The starting design was an antibody Fv that had no reliably predicted position on its target, the prophage antitermination protein Q homolog QuuD from Escherichia coli. Nothing here was measured: all structures and outcomes were computed.

Target sequence: MRDIQMVLERWGAWAANNHEDVTWSSIAAGFKGLITSKVKSRPQCCDDDAMIICGCMARLKKNNSDLHDLLVDYYVVGMTFMSLAGKHCCSDGYIGKRLQKAEGIIEGMLMALDIRLEMDIVVNNSN

Starting design: VH: QITLKESGPTLVKPTQTLTLTCTVSGFSLTSNNVHWIRQPPGKALEWLGVIYYNGGTYYNAAFMSRLTITKDNSKNQVVLTMNNMDPVDTATYYCARTTKTSSEFDYWGQGTLVTVSS VL: DIQMTQSPSSLSASVGDRVTITCKASQDLEDMLAWYQQKPGKAPKLLIYDASTRATGVPDRFSGSGYGTDFTFTISSLQPEDIATYFCQQTRFITATFGQGTKLEIK

Binder residues carry H: for the heavy chain or L: for the light chain, and target residues have no prefix. Numbering runs sequentially along each chain and follows no antibody scheme. Each mutant was made from, and compared with, the best design so far, called the parent sequence.

The first edit, H:Ser103Ala, removed a hydroxyl from CDR-H3, where no partner could yet be assigned to the serine. The mutant ranked about level with the parent sequence and was not kept. Its placement remained uncertain.

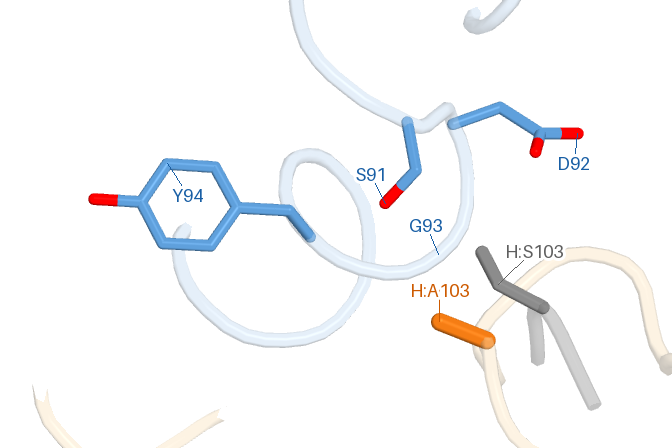
H:Ser103Ala near Ser91, Asp92, Gly93 and Tyr94, with the old side chain gray, the new one orange and target residues blue. Here and below, any dashes link polar atoms that lie close in one sampled model; only those that persist from model to model count as bonds in the text.

L:Glu30Asp/L:Met32Leu/L:Ile94Arg shortened an acid and introduced a branched side chain in CDR-L1, while adding a positive charge to CDR-L3. The result was a poorer predicted binder. With no dependable pose, the loss could not be traced to a contact.

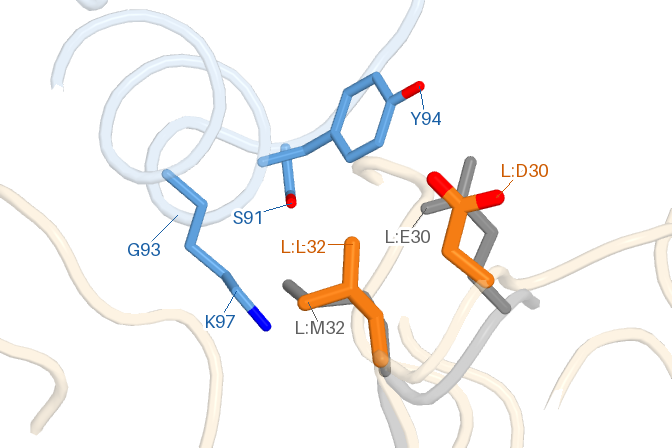
L:Met32Leu and L:Glu30Asp with Ser91, Gly93, Tyr94 and Lys97.

H:Asn54Asp/L:Leu29Ile turned a CDR-H2 amide into an acid and swapped a CDR-L1 leucine for its isomer. The ranking hardly moved, and neither edit was carried forward.

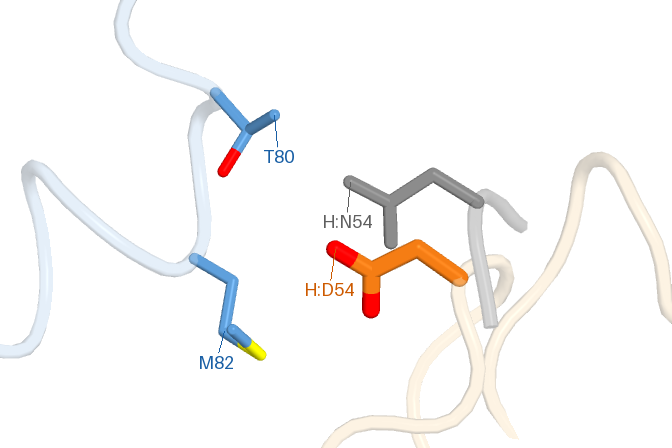
H:Asn54Asp beside Thr80 and Met82.

L:Asp31Trp replaced a small CDR-L1 acid with a large aromatic residue. It ranked worse. Either the lost charge or the added bulk may have been responsible, but the pose was too uncertain to tell.

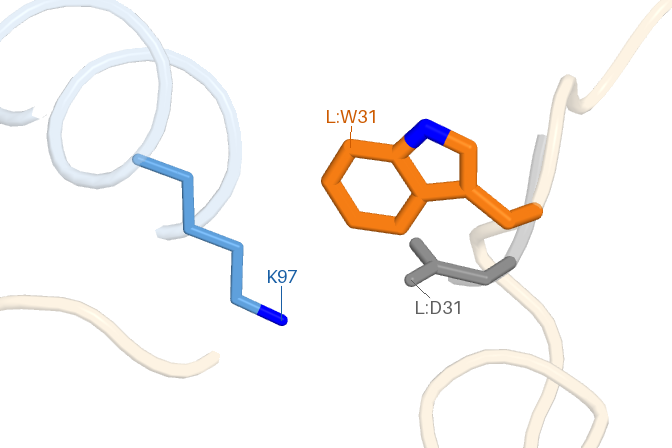
L:Asp31Trp beside Lys97.

H:Ser103Gln/L:Leu29Ile/L:Met32Phe combined a longer polar side chain in CDR-H3 with two hydrophobic swaps in CDR-L1. This mutant was expected to be a weaker binder, and it offered no trustworthy contacts to explain why.

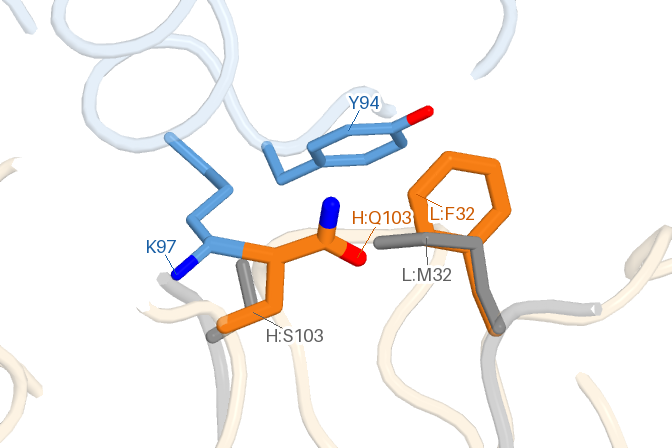
H:Ser103Gln and L:Met32Phe near Tyr94 and Lys97, with the old binder laid onto the new pose.

L:Met32Phe was then tried alone, and was slightly inferior by the score. A rigid ring may suit this position less well than flexible methionine, though no settled pose backed that inference.

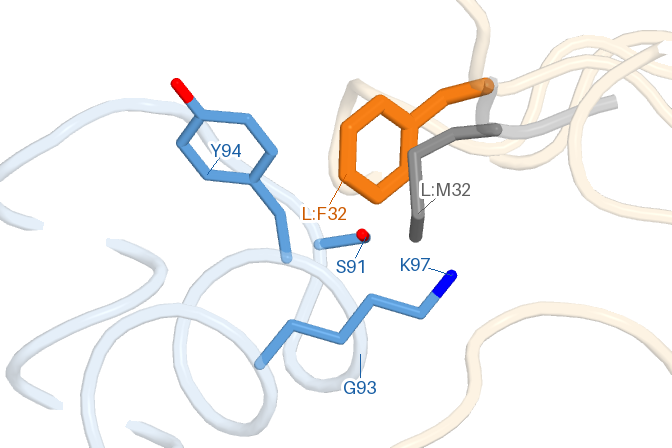
L:Met32Phe with Ser91, Gly93, Tyr94 and Lys97.

H:Tyr53Trp/H:Thr101Ser/L:Arg92Gln enlarged a CDR-H2 ring, removed a methyl group in CDR-H3 and took a positive charge out of CDR-L3. The combination ranked worse, with the binder's position still unresolved.

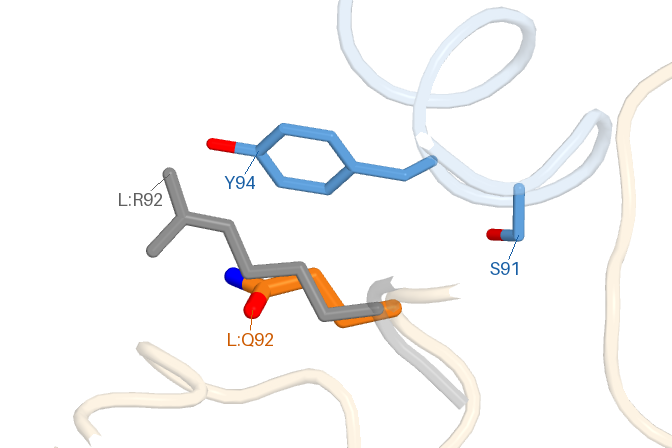
L:Arg92Gln beside Ser91 and Tyr94.

H:Gly56Leu/H:Thr101Ser/L:Met32Phe gave a CDR-H2 glycine a side chain and repeated two earlier edits. Predicted binding weakened. The phenylalanine had been mildly unfavorable alone, but the part played by the other edits was unknown.

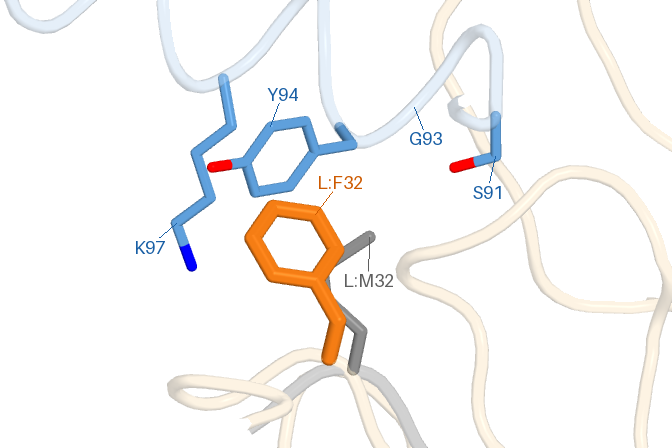
L:Met32Phe in the triple mutant, near Ser91, Gly93, Tyr94 and Lys97.

H:Gly56Phe/L:Phe93Ser/L:Ile94Leu put a ring on the same glycine, removed one from CDR-L3 and reshaped the neighboring side chain. It ranked below the parent sequence, again without a clear pose. Glycine allows backbone shapes that other residues resist, which might matter here, but neither replacement was tested alone.

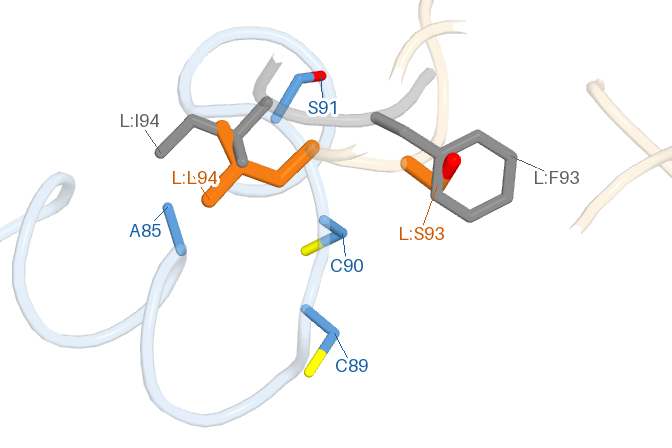
L:Ile94Leu and L:Phe93Ser with Ala85, Cys89, Cys90 and Ser91.

H:Asn33Lys/H:Tyr58His added a positive charge to CDR-H1 and put a smaller ring in CDR-H2, replacing residues with no assignable partners. The mutant ranked better and became the parent sequence. The Fv now had a defined position at the target's Cys89 to Ser91 loop and the adjoining helical surface. H:Lys33 lay against Asp92 and formed a salt bridge with it, while H:His58 made no consistent contact. The charge pair was the likelier cause of the gain, although the edits were not separated.

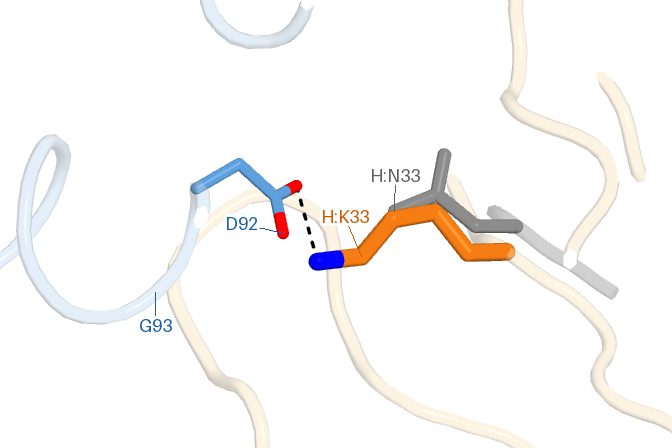
H:Asn33Lys beside Asp92 and Gly93.

L:Asp50Met/L:Thr91Ser/L:Ala96Pro came next. In CDR-L2, L:Asp50 had formed a salt bridge with Lys97. In CDR-L3, the backbone of L:Thr91 had hydrogen-bonded to the target's Ser91, and L:Ala96 had no lasting partner. The mutant was a far better predicted binder, and all three edits were kept.

L:Met50 only grazed Lys97, L:Ser91 preserved the backbone bond, and L:Pro96 found no steady partner either. The new contacts arose elsewhere: L:Glu30 paired with Lys97, H:Ser103 hydrogen-bonded to Asp92 and L:Ile94 settled against Cys89, while L:Met32 left Lys97. Removing one acid may have freed the lysine for another, and proline may have stiffened CDR-L3 in a useful shape, but no single edit could be credited.

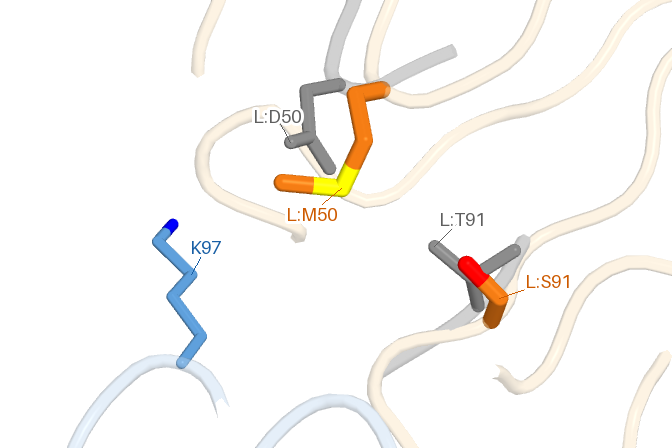
L:Thr91Ser and L:Asp50Met shown with Lys97.

L:Leu29Ile, now on its own, altered a CDR-L1 residue that had no regular contact with the target. It ranked slightly better and joined the parent sequence. The isoleucine also stayed off the target, yet H:His58 came to rest on Met82 and Ala85, and L:Ile94 gained a main-chain hydrogen bond with the backbone of Cys89. H:Ser103 lost its bond to Asp92, and the L:Arg92 backbone lost a bond to Ser91. A small shift in the loop's internal packing may have adjusted the fit. Any benefit seemed to depend on context, since earlier combinations containing this edit had not helped.

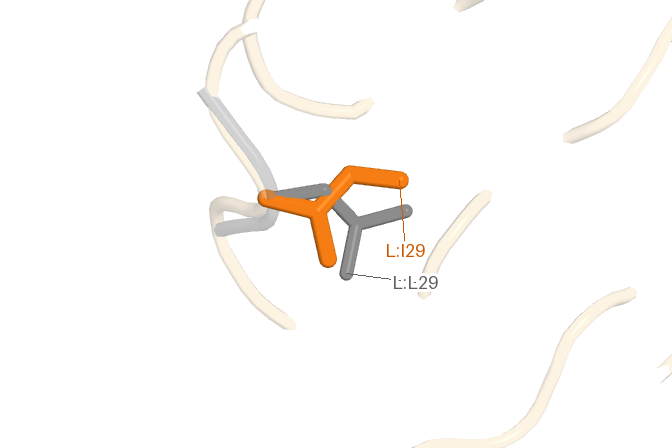
L:Leu29Ile, with no target residue close enough to draw.

L:Arg92Met replaced a CDR-L3 arginine that lay against Tyr94, hydrogen-bonded to it, and paired backbone to backbone with Ser91. Predicted binding was essentially unchanged, so the arginine stayed. Methionine lost the bond to Tyr94 but kept the packing and backbone pairing, and added a backbone bond to Ser91. Other contacts were traded, with H:Thr101 reaching Phe81 and H:His58 leaving Met82, for example. The backbone and a long side chain against the ring probably mattered more here than the charge.

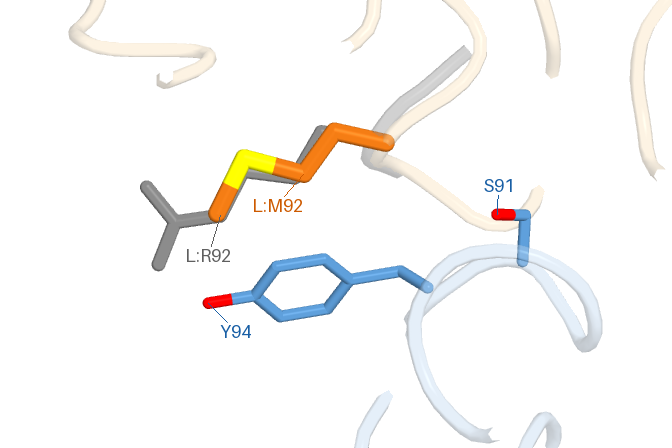
L:Arg92Met beside Ser91 and Tyr94.

L:Glu30Tyr/L:Phe93Tyr placed tyrosines in CDR-L1 and CDR-L3. L:Glu30 had held Lys97 in a salt bridge while both touching and hydrogen-bonding to Tyr94, whereas L:Phe93 had only brushed the Cys89 to Ser91 loop. This mutant ranked far worse and no longer had a reliable pose. Loss of the glutamate was the more plausible cause, since tyrosine cannot supply its charge, though the second edit could have contributed.

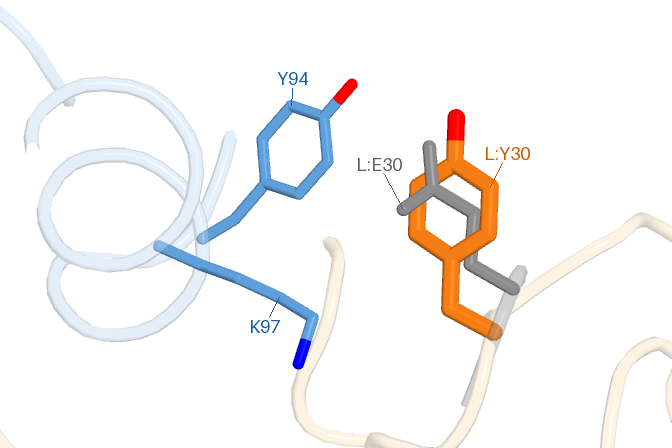
L:Glu30Tyr beside Tyr94 and Lys97.

L:Asp31Glu/L:Ser91Leu lengthened another acid paired with Lys97 and enlarged a CDR-L3 residue whose backbone bonded to the target's Ser91. It was inferior by the score. Both interactions survived, so the direct contacts did not explain the drop. Farther away, H:Tyr52 came off Asp92 and H:His58 off Met82 and Ala85, although H:Thr101 met Phe81 and L:Ile94 met Ala85. The larger side chains may have nudged the Fv into a less favorable position.

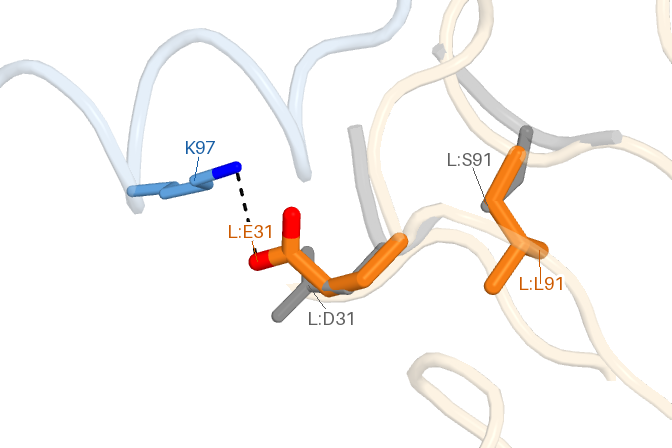
L:Asp31Glu and L:Ser91Leu shown with Lys97.

H:His58Tyr/L:Ile94Arg restored the original CDR-H2 tyrosine and added a charge to CDR-L3. The histidine had rested on Met82 and Ala85, and the isoleucine on Cys89 and Cys90, with a backbone bond to Cys89. The mutant roughly tied with the parent sequence and was set aside. H:Tyr58 had no stable contact, while L:Arg94 lay along Ala85 and Cys90 and hydrogen-bonded to the Met82 backbone. H:Tyr52 and H:Ser103 also gained bonds to Asp92, so the new interactions may have offset those lost.

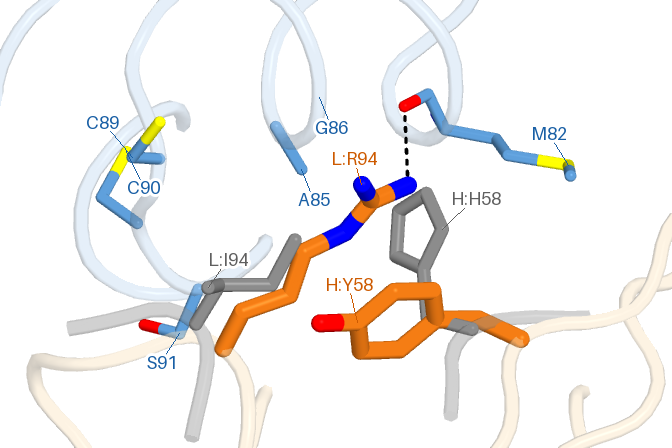
L:Ile94Arg and H:His58Tyr with Met82, Ala85, Cys89 and Cys90.

L:Met50Asp/L:Ser91Thr/L:Ile94Trp reversed two retained edits, at the methionine skimming Lys97 and the serine bonded to the target's Ser91, and enlarged the isoleucine on Cys89 and Cys90. A weaker binder was predicted. L:Asp50 regained its salt bridge and L:Thr91 kept the backbone bond. L:Trp94 covered Ala85, Gly86 and Cys90 but lacked the bond to Cys89. Meanwhile H:His58 lost its packing and L:Glu30 its hydrogen bond to Tyr94. The restored salt bridge apparently did not make up for the altered fit, whether the reversions or the tryptophan caused it.

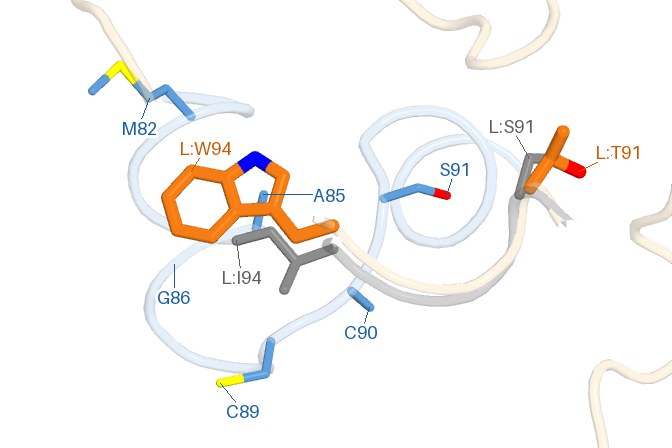
L:Ile94Trp and L:Ser91Thr with Ala85, Gly86, Cys89, Cys90 and Ser91.

H:Thr57Phe/L:Glu30Tyr/L:Ile94Tyr put aromatic rings in place of a CDR-H2 threonine at the edge of Met82, the glutamate engaging Tyr94 and Lys97, and the isoleucine on the cysteines. It was a far poorer predicted binder, and its placement became uncertain. The shared edit with the earlier double-tyrosine mutant pointed toward the glutamate, without isolating it.

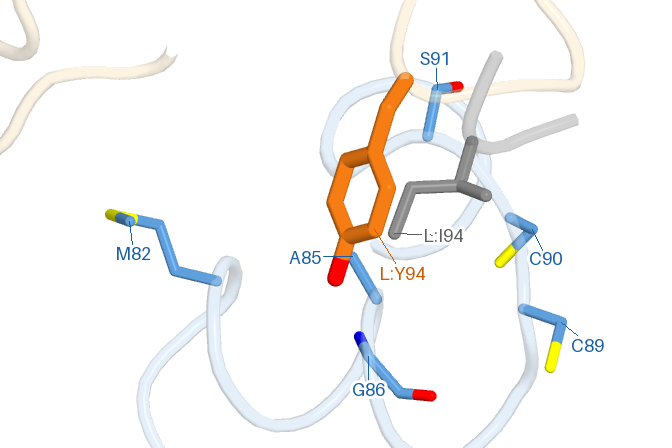
L:Ile94Tyr with Met82, Ala85, Gly86, Cys89 and Cys90.

L:Glu30Trp/L:Phe93Ser/L:Ile94Trp exchanged the same glutamate and isoleucine for tryptophans and shrank the phenylalanine that lightly touched the target loop. It ranked far below the parent sequence and lost its defined pose. Every mutant with an aromatic residue in place of L:Glu30 had fared this way, consistent with a need for the acid, though each carried other edits.

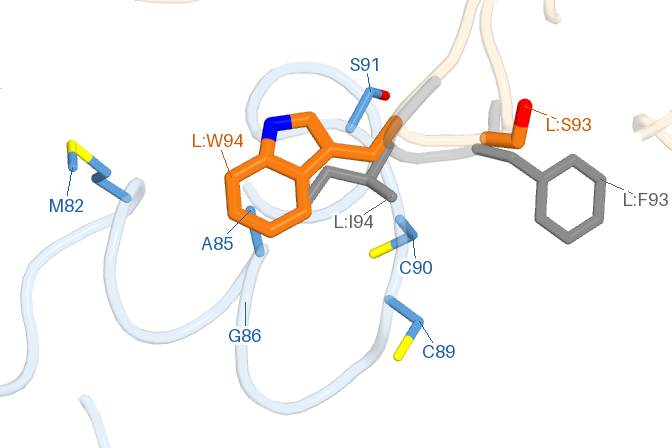
L:Ile94Trp and L:Phe93Ser with Ala85, Gly86, Cys89, Cys90 and Ser91.

The best design overall was H:Asn33Lys/H:Tyr58His/L:Leu29Ile/L:Asp50Met/L:Thr91Ser/L:Ala96Pro. It ranked far better than the starting design, and its interface was predicted with moderate confidence.

Final design: VH: QITLKESGPTLVKPTQTLTLTCTVSGFSLTSNKVHWIRQPPGKALEWLGVIYYNGGTHYNAAFMSRLTITKDNSKNQVVLTMNNMDPVDTATYYCARTTKTSSEFDYWGQGTLVTVSS VL: DIQMTQSPSSLSASVGDRVTITCKASQDIEDMLAWYQQKPGKAPKLLIYMASTRATGVPDRFSGSGYGTDFTFTISSLQPEDIATYFCQQSRFITPTFGQGTKLEIK

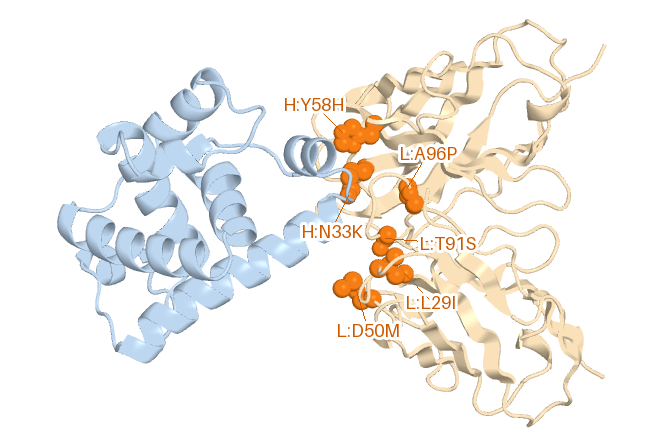
The whole final complex, with the target pale blue, the binder pale orange and side chains that differ from the start as orange spheres.

The predictions favored a binder that grips the Cys89 to Ser91 loop with its CDR-L3 backbone, at L:Ser91, L:Arg92 and L:Ile94, and complements the charges on the helix that follows. That meant a positive H:Lys33 facing Asp92, and the acids L:Glu30 and L:Asp31 facing Lys97. Tyr94 was covered by long, flexible side chains from L:Glu30, L:Met32 and L:Arg92, with methionine serving about as well as the arginine. The rings of H:Tyr52 and H:His58 lay on Met82, and the small, polar H:Ser103 bonded to Ser91 and the Gly93 backbone.

The predictions also favored keeping L:Met50, L:Ser91 and L:Pro96 as a set, with a slight preference for L:Ile29. They argued most strongly against an aromatic replacement for L:Glu30, plainly against tryptophan at L:Asp31, and mildly against phenylalanine at L:Met32. Larger residues at L:Ser91 and aromatic ones at L:Ile94 appeared only in poorer mutants, though always alongside other edits.